User: The target is an AbiEi family antitoxin from a type IV toxin-antitoxin system in an unclassified Microbacterium.

Its sequence is: MASSVLHFAGDRLSEPELCAARIDGHVVALGEGYLAADAIESPALRAASLRPLLGADTAATHESAAWIHGAIESPPARHSVQRITTTRKRYRPADPRCRYRTMLLPDADLVRIAGAAVSSPTRTLIDLAREGCDPSIVRDILTLFPQALPEALARLEASVVPGKRAALRLLRA

The starting minibinder, of 67 residues, is: QSYLEWLAGMSKKERKEEALSVLNYDAEWLERQLRVPKSKNSPEKRQKKKEALKETKKLIKELENEQ

Modelled complex:
């Protein structure tokens, strides 16, 4: 099971013991945790590795969600976290290791993986396209989740949001 | 809260349901990965994913047979 192969400092091994295991090639770093070197980095393991950064009312979004879904190979330097909310409310960042965003993010736009909330592939594609992401990320997401394209286009066309025209241009290319 | 800490607060039944949820999600993801064009997925990576999918499905079956 995912829990049996993913370790955090202080769970079963101390930080020095995890570092020694990494040097010996038995584990590799994944997010805020470690996993056995022969394990496949699945969405469940990636999501579980980020749980220490996520609170009960936050979700991984943008590049972090794309990474969790397996669309990109490497995690972003700073993970993207967003509050799960249907109302606008002031939000102050609590953890400097994360990049925070304040957009509306209803439950309907989430999937839950290993108990962590992650923006769905369609919402992730919309969010990244609105920010003008590298076109290669769009292609990688659509390789795994081809249905995200018609869904994202329909939602963008029906909405009035910042970055709409840039996102449509990127997704229609 | 770490994933292990979160699991520790669950009943045995809830942990089984969580394990099945994770395994099913990973199995669906592995199937998607194997449908990616071969030009984007080396033969070695494809074989590792095939083996992982087979093991994942085996674990799902074993857990579903536990009552």
């Amino acid at each position: 099971m995912a829990s049996s192969v993913l370790h955090f400092a202080g769970d079963r091994l101390s930080e020095p013991e995890l570092c020694a295991a990494r040097i010996d090639g038995h584990v590799v770093a994944l997010g805020e945790g470690y996993l056995a070197a022969d394990a496949i980095e699945s969405p469940a393991l990636r999501a579980a590795s980020l749980r220490p950064l996520l609170g009960a009312d936050t979700a991984a979004t943008h590049e972090s969600a794309a990474w969790i879904h397996g669309a990109i190979e490497s995690p972003p330097a700073r993970h993207s976290v967003q509050r799960i909310t249907t109302t606008r409310k002031r939000y102050r960042p609590a953890d400097p290791r994360c990049r925070y965003r304040t957009m509306l993010l209803p439950d309907a736009d989430l999937v839950r993986i290993a108990g962590a909330a992650v923006s769905s592939p369609t919402r992730t594609l919309i969010d990244l396209a609105r920010e003008g992401c590298d076109p290669s990320i769009v292609r990688d997401i659509l390789t795994l989740f081809p249905q995200a394209l018609p869904e994202a286009l329909a939602r963008l066309e029906a909405s009035v949001v910042p970055g709409k025209r840039a996102a449509l241009r990127l997704l229609r290319a | 809260q770490s994933y292990l800490e979160w699991l520790a607060g669950m009943s045995k039944k809830e942990r089984k349901e969580e394990a099945l949820s994770v395994l099913n999600y990973d199995a669906e993801w592995l199937e998607r990965q194997l449908r990616v064009p071969k030009s984007k997925n080396s033969p070695e990576k494809r074989q590792k994913k095939k083996e992982a999918l087979k093991e994942t499905k085996k674990l799902i079956k074993e857990l579903e047979n536990e009552q």

Where does it sit?

Expert: It covers a target helix bearing Pro43, Ala44 and Arg51, the preceding loop with Ile40 and Ser42, and patches around Ala114 and Leu144. All structures and binding changes here come from a model's predictions for each variant, not from measurements.

User: Does editing the binder's serine 2 to valine reduce binding?

Expert: Yes, predicted binding falls sharply. Ser2 only grazes target Arg51, and the variant cannot be placed reliably, so contacts don't explain the loss. The starting design remains the template, the best so far and the base for edits.

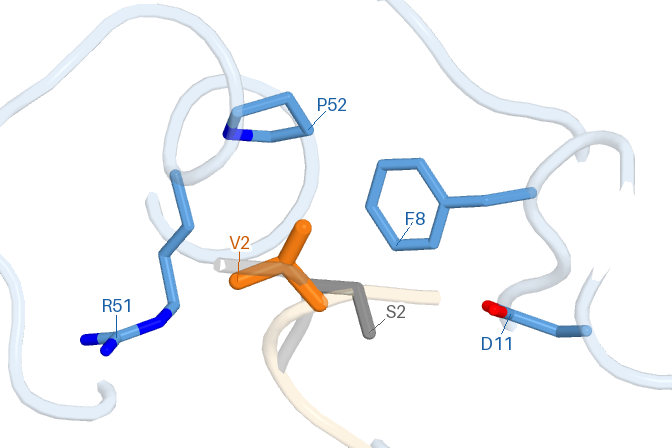
Serine 2 to valine, overlaid on the earlier pose, with the old side chain gray, the new orange, and target Phe8, Asp11, Arg51 and Pro52 blue. Throughout, dashed lines are the polar contacts of just the one model drawn; the discussion ignores those that don't recur across predictions.

User: Is binding worse or better with glutamate 5 to arginine?

Expert: Worse, in the prediction, so the template stays. Neither side chain holds a steady target contact, leaving the cost of this charge reversal unexplained.

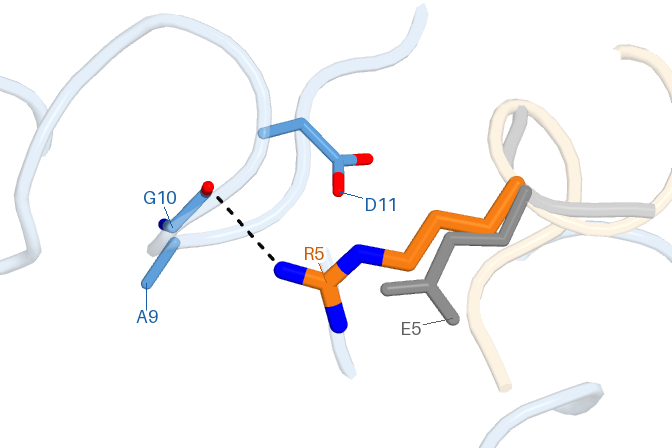
Glutamate 5 to arginine, near target Ala9, Gly10 and Asp11.

User: Can glutamate 5 to tyrosine, leucine 7 to valine and leucine 30 to alanine be regarded as beneficial?

Expert: No, they are predicted to be very detrimental and are dropped. Of the old residues, only Leu30 brushes the target, at Ile40, and the new design has no reliable placement. Shrinking two leucines might weaken the binder's own fold.

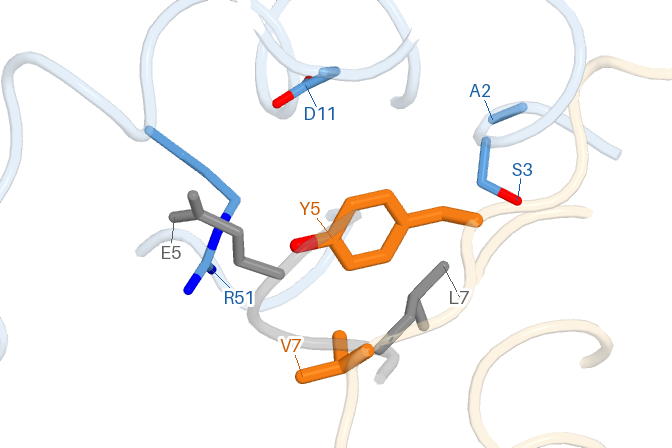
Glutamate 5 to tyrosine and leucine 7 to valine, overlaid on the earlier pose near target Ala2, Ser3, Asp11 and Arg51.

User: Does alanine 19 to valine reduce affinity?

Expert: No, computed affinity seems steady, and the template keeps alanine. Unlike Ala19, valine rests against target Ala20, but the binder shifts position and gains nothing overall.

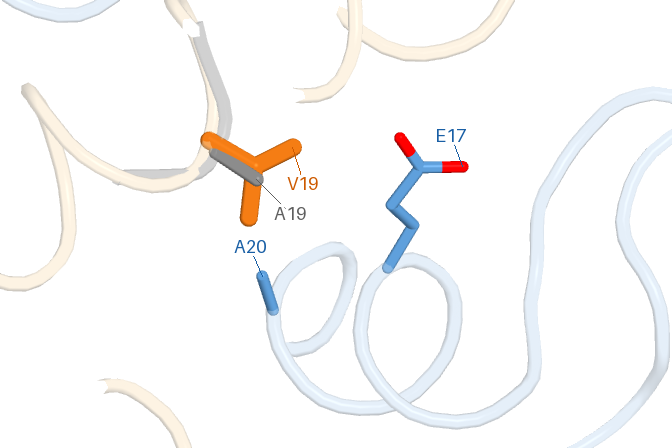
Alanine 19 to valine, with the old binder overlaid on the new pose near target Glu17 and Ala20.

User: Is binding better after leucine 30 to glycine, glutamine 33 to histidine and lysine 48 to methionine, or not?

Expert: It's predicted to be far worse, so none is kept. His33 still meets target Leu144, but target Ile40 loses contact with binder positions 29 and 30, and Met48 only skims it where lysine lay against it. Glycine may also loosen the binder's second helix.

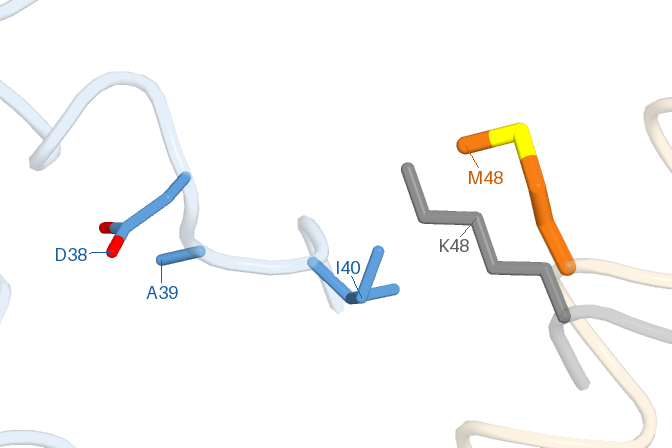
Lysine 48 to methionine, beside target Asp38, Ala39 and Ile40.

User: Do glutamine 1 to isoleucine and leucine 30 to isoleucine make the binder stickier?

Expert: No, much less sticky in the model, and both are discarded. Position 1 loses its backbone hydrogen bond to target Arg51, and position 30 its light touch on target Ile40. The binder also shifts, separating its Trp6 from target Ala114.

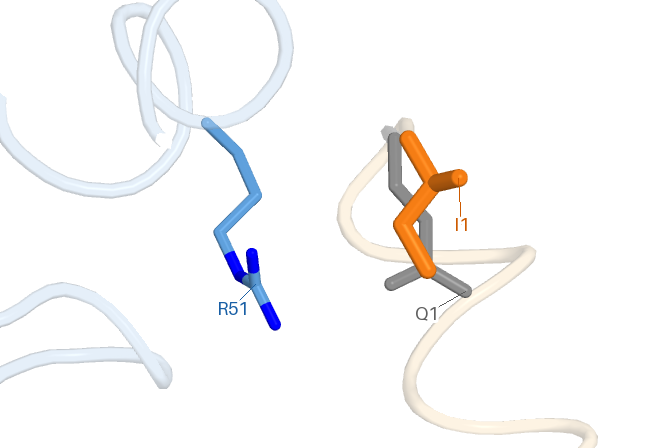
Glutamine 1 to isoleucine, with the old binder overlaid on the new pose beside target Arg51.

User: Do valine 22 to serine and glutamine 33 to valine reduce binding?

Expert: No, they increase predicted binding, and this design becomes the template. Ser22 sits more lightly than valine on target Ala44 and Ala114, while Val33 keeps the contact with target Leu144, now with a nonpolar side chain. Binder Tyr3 reaches target Ala2 and binder Glu18 reaches target Ala114, though hydrogen bonds to target His69 and Thr143 disappear. The smaller serine may let its neighbours settle closer.

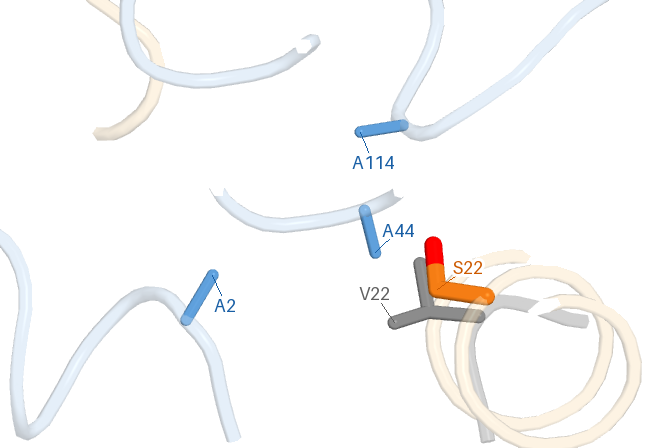
Valine 22 to serine, near target Ala2, Ala44 and Ala114.

User: Is binding worse or better with tyrosine 25 to tryptophan?

Expert: Better, as modelled, and the edit joins the template. Tyrosine lies against target Pro43 and Ile113 and hydrogen bonds to target His69. Tryptophan instead covers target Val111 and Ile113 and bonds to the backbone of Arg112 between them. Its broad ring and NH group plausibly suit a strand offering both hydrophobic side chains and accessible backbone.

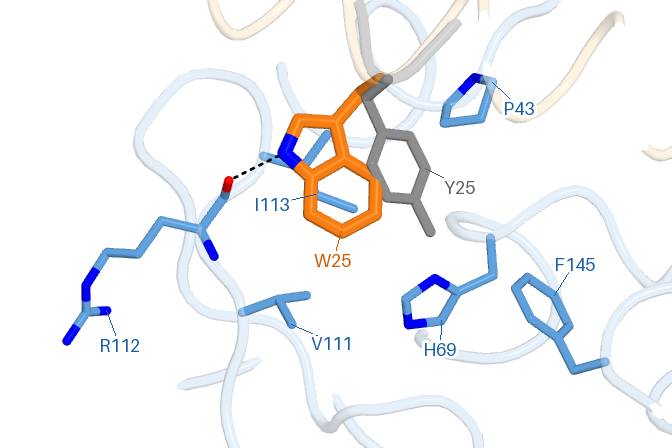
Tyrosine 25 to tryptophan, among target Pro43, His69, Val111, Arg112 and Ile113.

User: Can lysine 38 to proline be regarded as beneficial?

Expert: No, it is predicted to be inconsequential and is not adopted. This loop position has no lasting target contact with either residue.

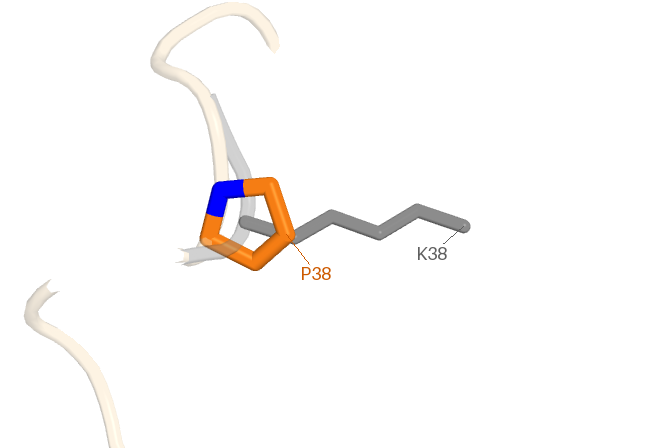
Lysine 38 to proline, with no target residue close enough to draw.

User: Do leucine 4 to asparagine, alanine 27 to arginine and valine 36 to alanine reduce affinity?

Expert: No, predicted affinity seems to increase, and all three enter the template. Asn4 keeps leucine's contacts with target Ser3 and Asp11, adds target Phe8, and hydrogen bonds to the target's Asp11 and Leu6 backbone. Position 27 still makes no steady contact, and Ala36 eases off target Thr143. An amide suits those polar partners, though its contribution is not isolated.

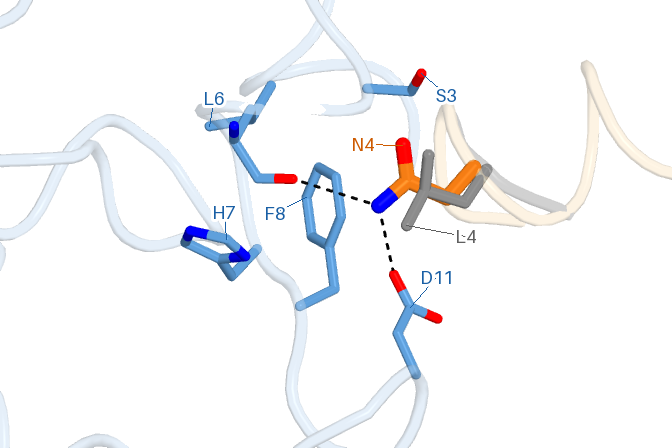
Leucine 4 to asparagine, beside target Ser3, Leu6, Phe8 and Asp11.

User: Is binding better after changing serine 22 back to valine, or not?

Expert: Not better. It's predicted to be worse, so serine stays. Valine presses on target Ala44 and Ala114 again, but the binder's Tyr3, Asn4 and Leu23 lose contacts with the target's first three residues. This single edit suggests that bulk here costs contacts elsewhere.

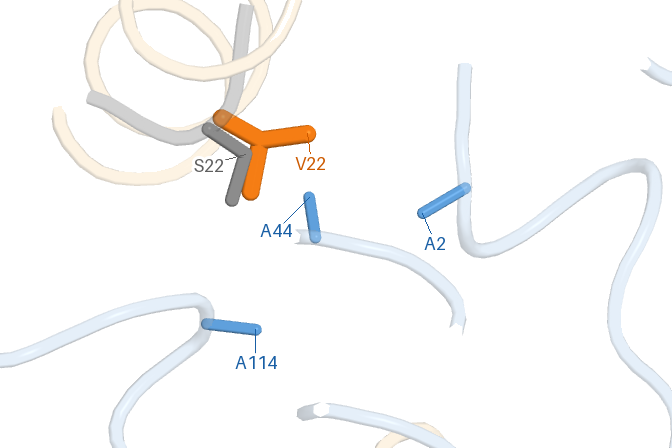
Serine 22 to valine, near target Ala2, Ala44 and Ala114.

User: Do leucine 7 to phenylalanine, glutamate 18 to aspartate and leucine 23 to isoleucine make the binder stickier?

Expert: No, it is computed to be far less sticky, and the template holds. The shorter Asp18 scarcely reaches target Ala114, Ile23 loses target Met1, and Phe7 gives up a faint touch on target Ser3. Binder Ser2 and Tyr3 also leave target Phe8, and new hydrogen bonds elsewhere apparently don't compensate.

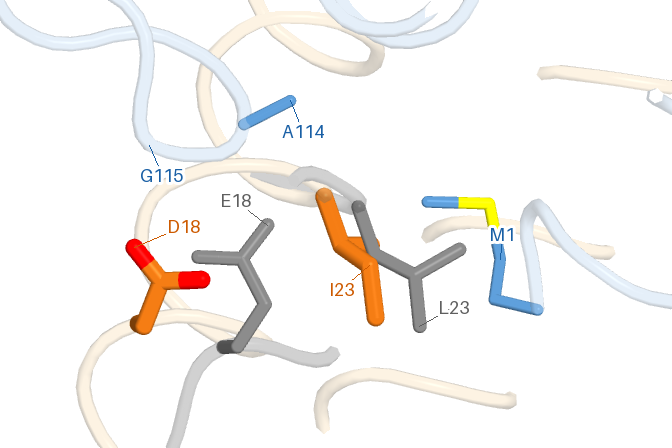
Glutamate 18 to aspartate and leucine 23 to isoleucine, with target Met1, Ala114 and Gly115.

User: Do aspartate 26 to tyrosine and arginine 32 to lysine reduce binding?

Expert: Yes, predicted binding drops steeply, and neither is retained. Asp26 hydrogen bonds to the target's Ser42 and Ala44 backbone, and Arg32 to the backbone of target Leu144. The variant has no dependable placement, but tyrosine may be too large for aspartate's niche, and lysine offers less hydrogen bonding reach than arginine.

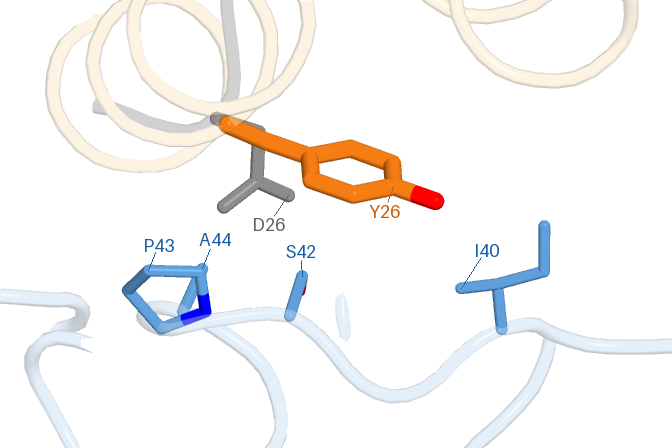
Aspartate 26 to tyrosine, with target Ile40, Ser42, Pro43 and Ala44.

User: Is binding worse or better with asparagine 4 to histidine?

Expert: Neither; predicted binding is about unchanged, and Asn4 stays. Histidine keeps the same packing and the bond to the target's Leu6 backbone but loses the bond to target Asp11, which therefore looks dispensable.

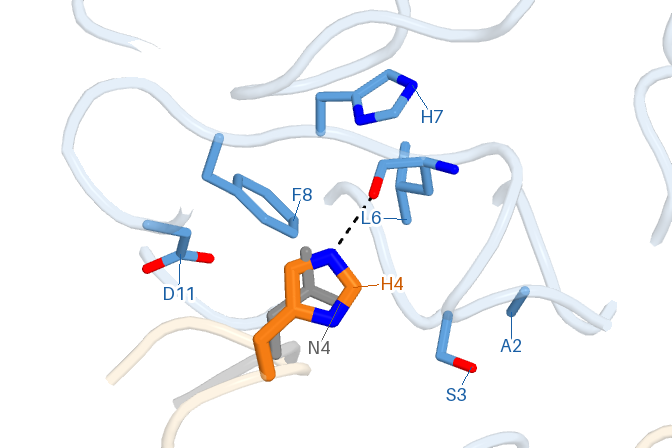
Asparagine 4 to histidine, beside target Ser3, Leu6, Phe8 and Asp11.

User: Can glutamine 1 to asparagine, tyrosine 3 to phenylalanine and arginine 32 to isoleucine be regarded as beneficial?

Expert: No, they are strongly detrimental in the model and are left out. Asn1 drifts from target Arg51 toward target Asp11, and Phe3 loses the target's Ala2, Phe8 and Ala114. Ile32 still meets target Leu144, but its side chain cannot hydrogen bond and it misses target Phe145. Any of these could contribute.

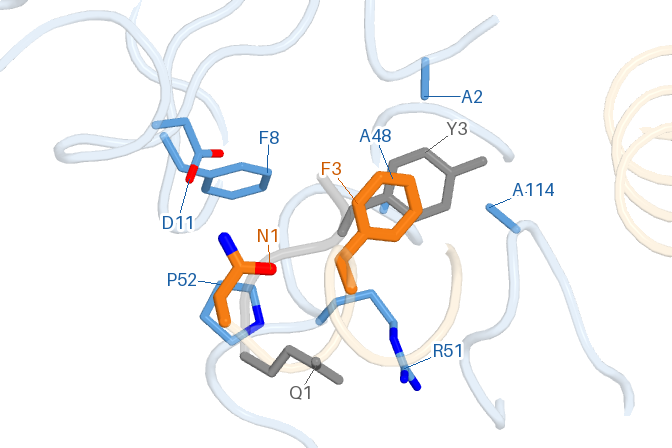
Tyrosine 3 to phenylalanine and glutamine 1 to asparagine, among target Phe8, Asp11, Ala48, Arg51 and Ala114.

User: Do glutamine 1 to leucine, tryptophan 29 to tyrosine and arginine 32 to tyrosine reduce affinity?

Expert: Yes, modelled affinity seems to decrease greatly, so the template stands. Position 1 remains peripheral. Tyr29 keeps the target's Pro43 and Gly70 but loses its Ile40, Ser42 and the Gly70 backbone bond, while Tyr32 merely grazes target Leu144. Both tyrosines probably fit less well than the residues they replace.

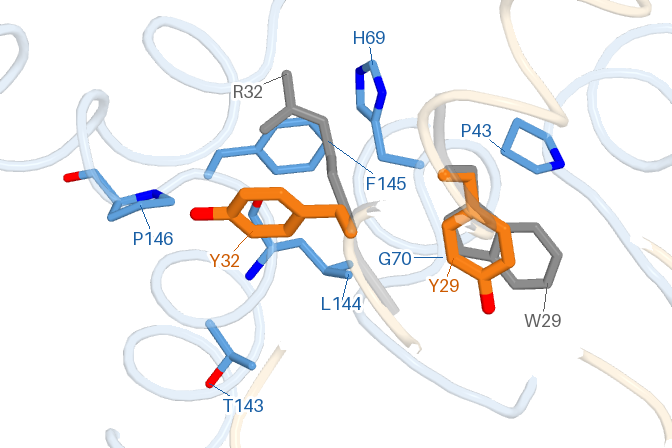
Tryptophan 29 to tyrosine and arginine 32 to tyrosine, near target Pro43, Gly70, Leu144 and Phe145.

User: Is binding better after leucine 7 to tyrosine and aspartate 26 to histidine, or not?

Expert: It's expected to be worse, and neither is carried forward. Tyr7 rests more firmly on target Ser3. His26 keeps the hydrogen bond to target Ser42 but loses the one to the target's Ala44 backbone. A carboxylate likely suits the exposed NH groups at the start of that helix better.

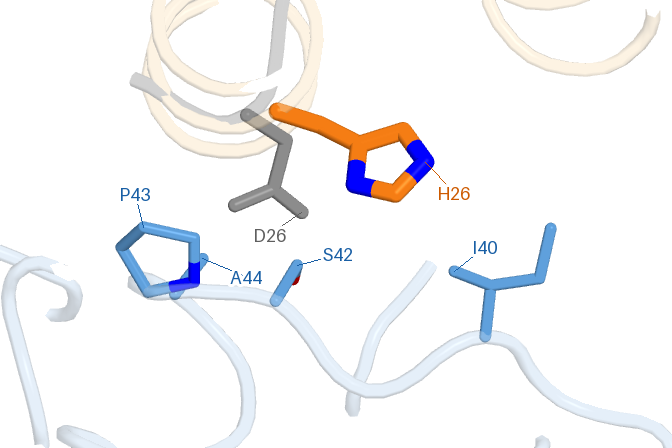
Aspartate 26 to histidine, with target Ile40, Ser42, Pro43 and Ala44.

User: Which design is best overall?

Expert: The one combining leucine 4 to asparagine, valine 22 to serine, tyrosine 25 to tryptophan, alanine 27 to arginine, glutamine 33 to valine and valine 36 to alanine. It is predicted to bind far better than the start, with a confidently modelled interface.

Its sequence is: QSYNEWLAGMSKKERKEEALSSLNWDREWLERVLRAPKSKNSPEKRQKKKEALKETKKLIKELENEQ

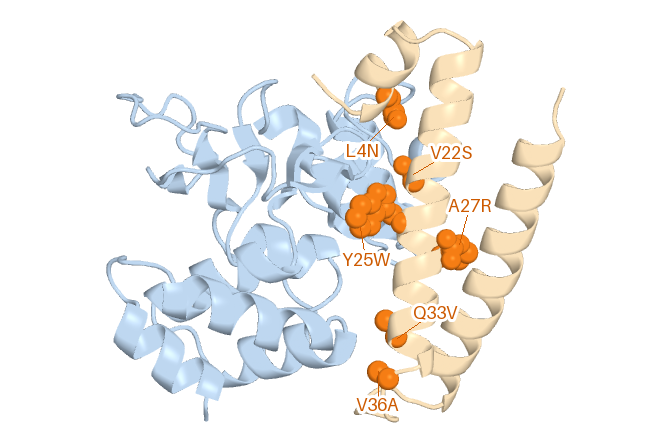
The final complex, with the target pale blue, the binder pale orange and side chains that differ from the start as orange spheres.

User: What does this target want from a binder?

Expert: The predictions favor large aromatics that also hydrogen bond to backbone: binder Trp25 on the target's Val111 to Ile113 strand, and binder Trp29 by target Pro43 and Gly70. They favor small serine over valine at position 22, and asparagine or histidine at position 4 against the target's Leu6 backbone.

They also favor keeping binder Asp26 at target Ser42 and Ala44, binder Arg32 at target Leu144, and binder Tyr3 near target Phe8 and Arg51, although that evidence comes from combined edits. Avoid rings at position 26, replacements for Arg32 or Leu30, valine at position 2 and arginine at position 5, since every design carrying one of these is predicted to bind less well.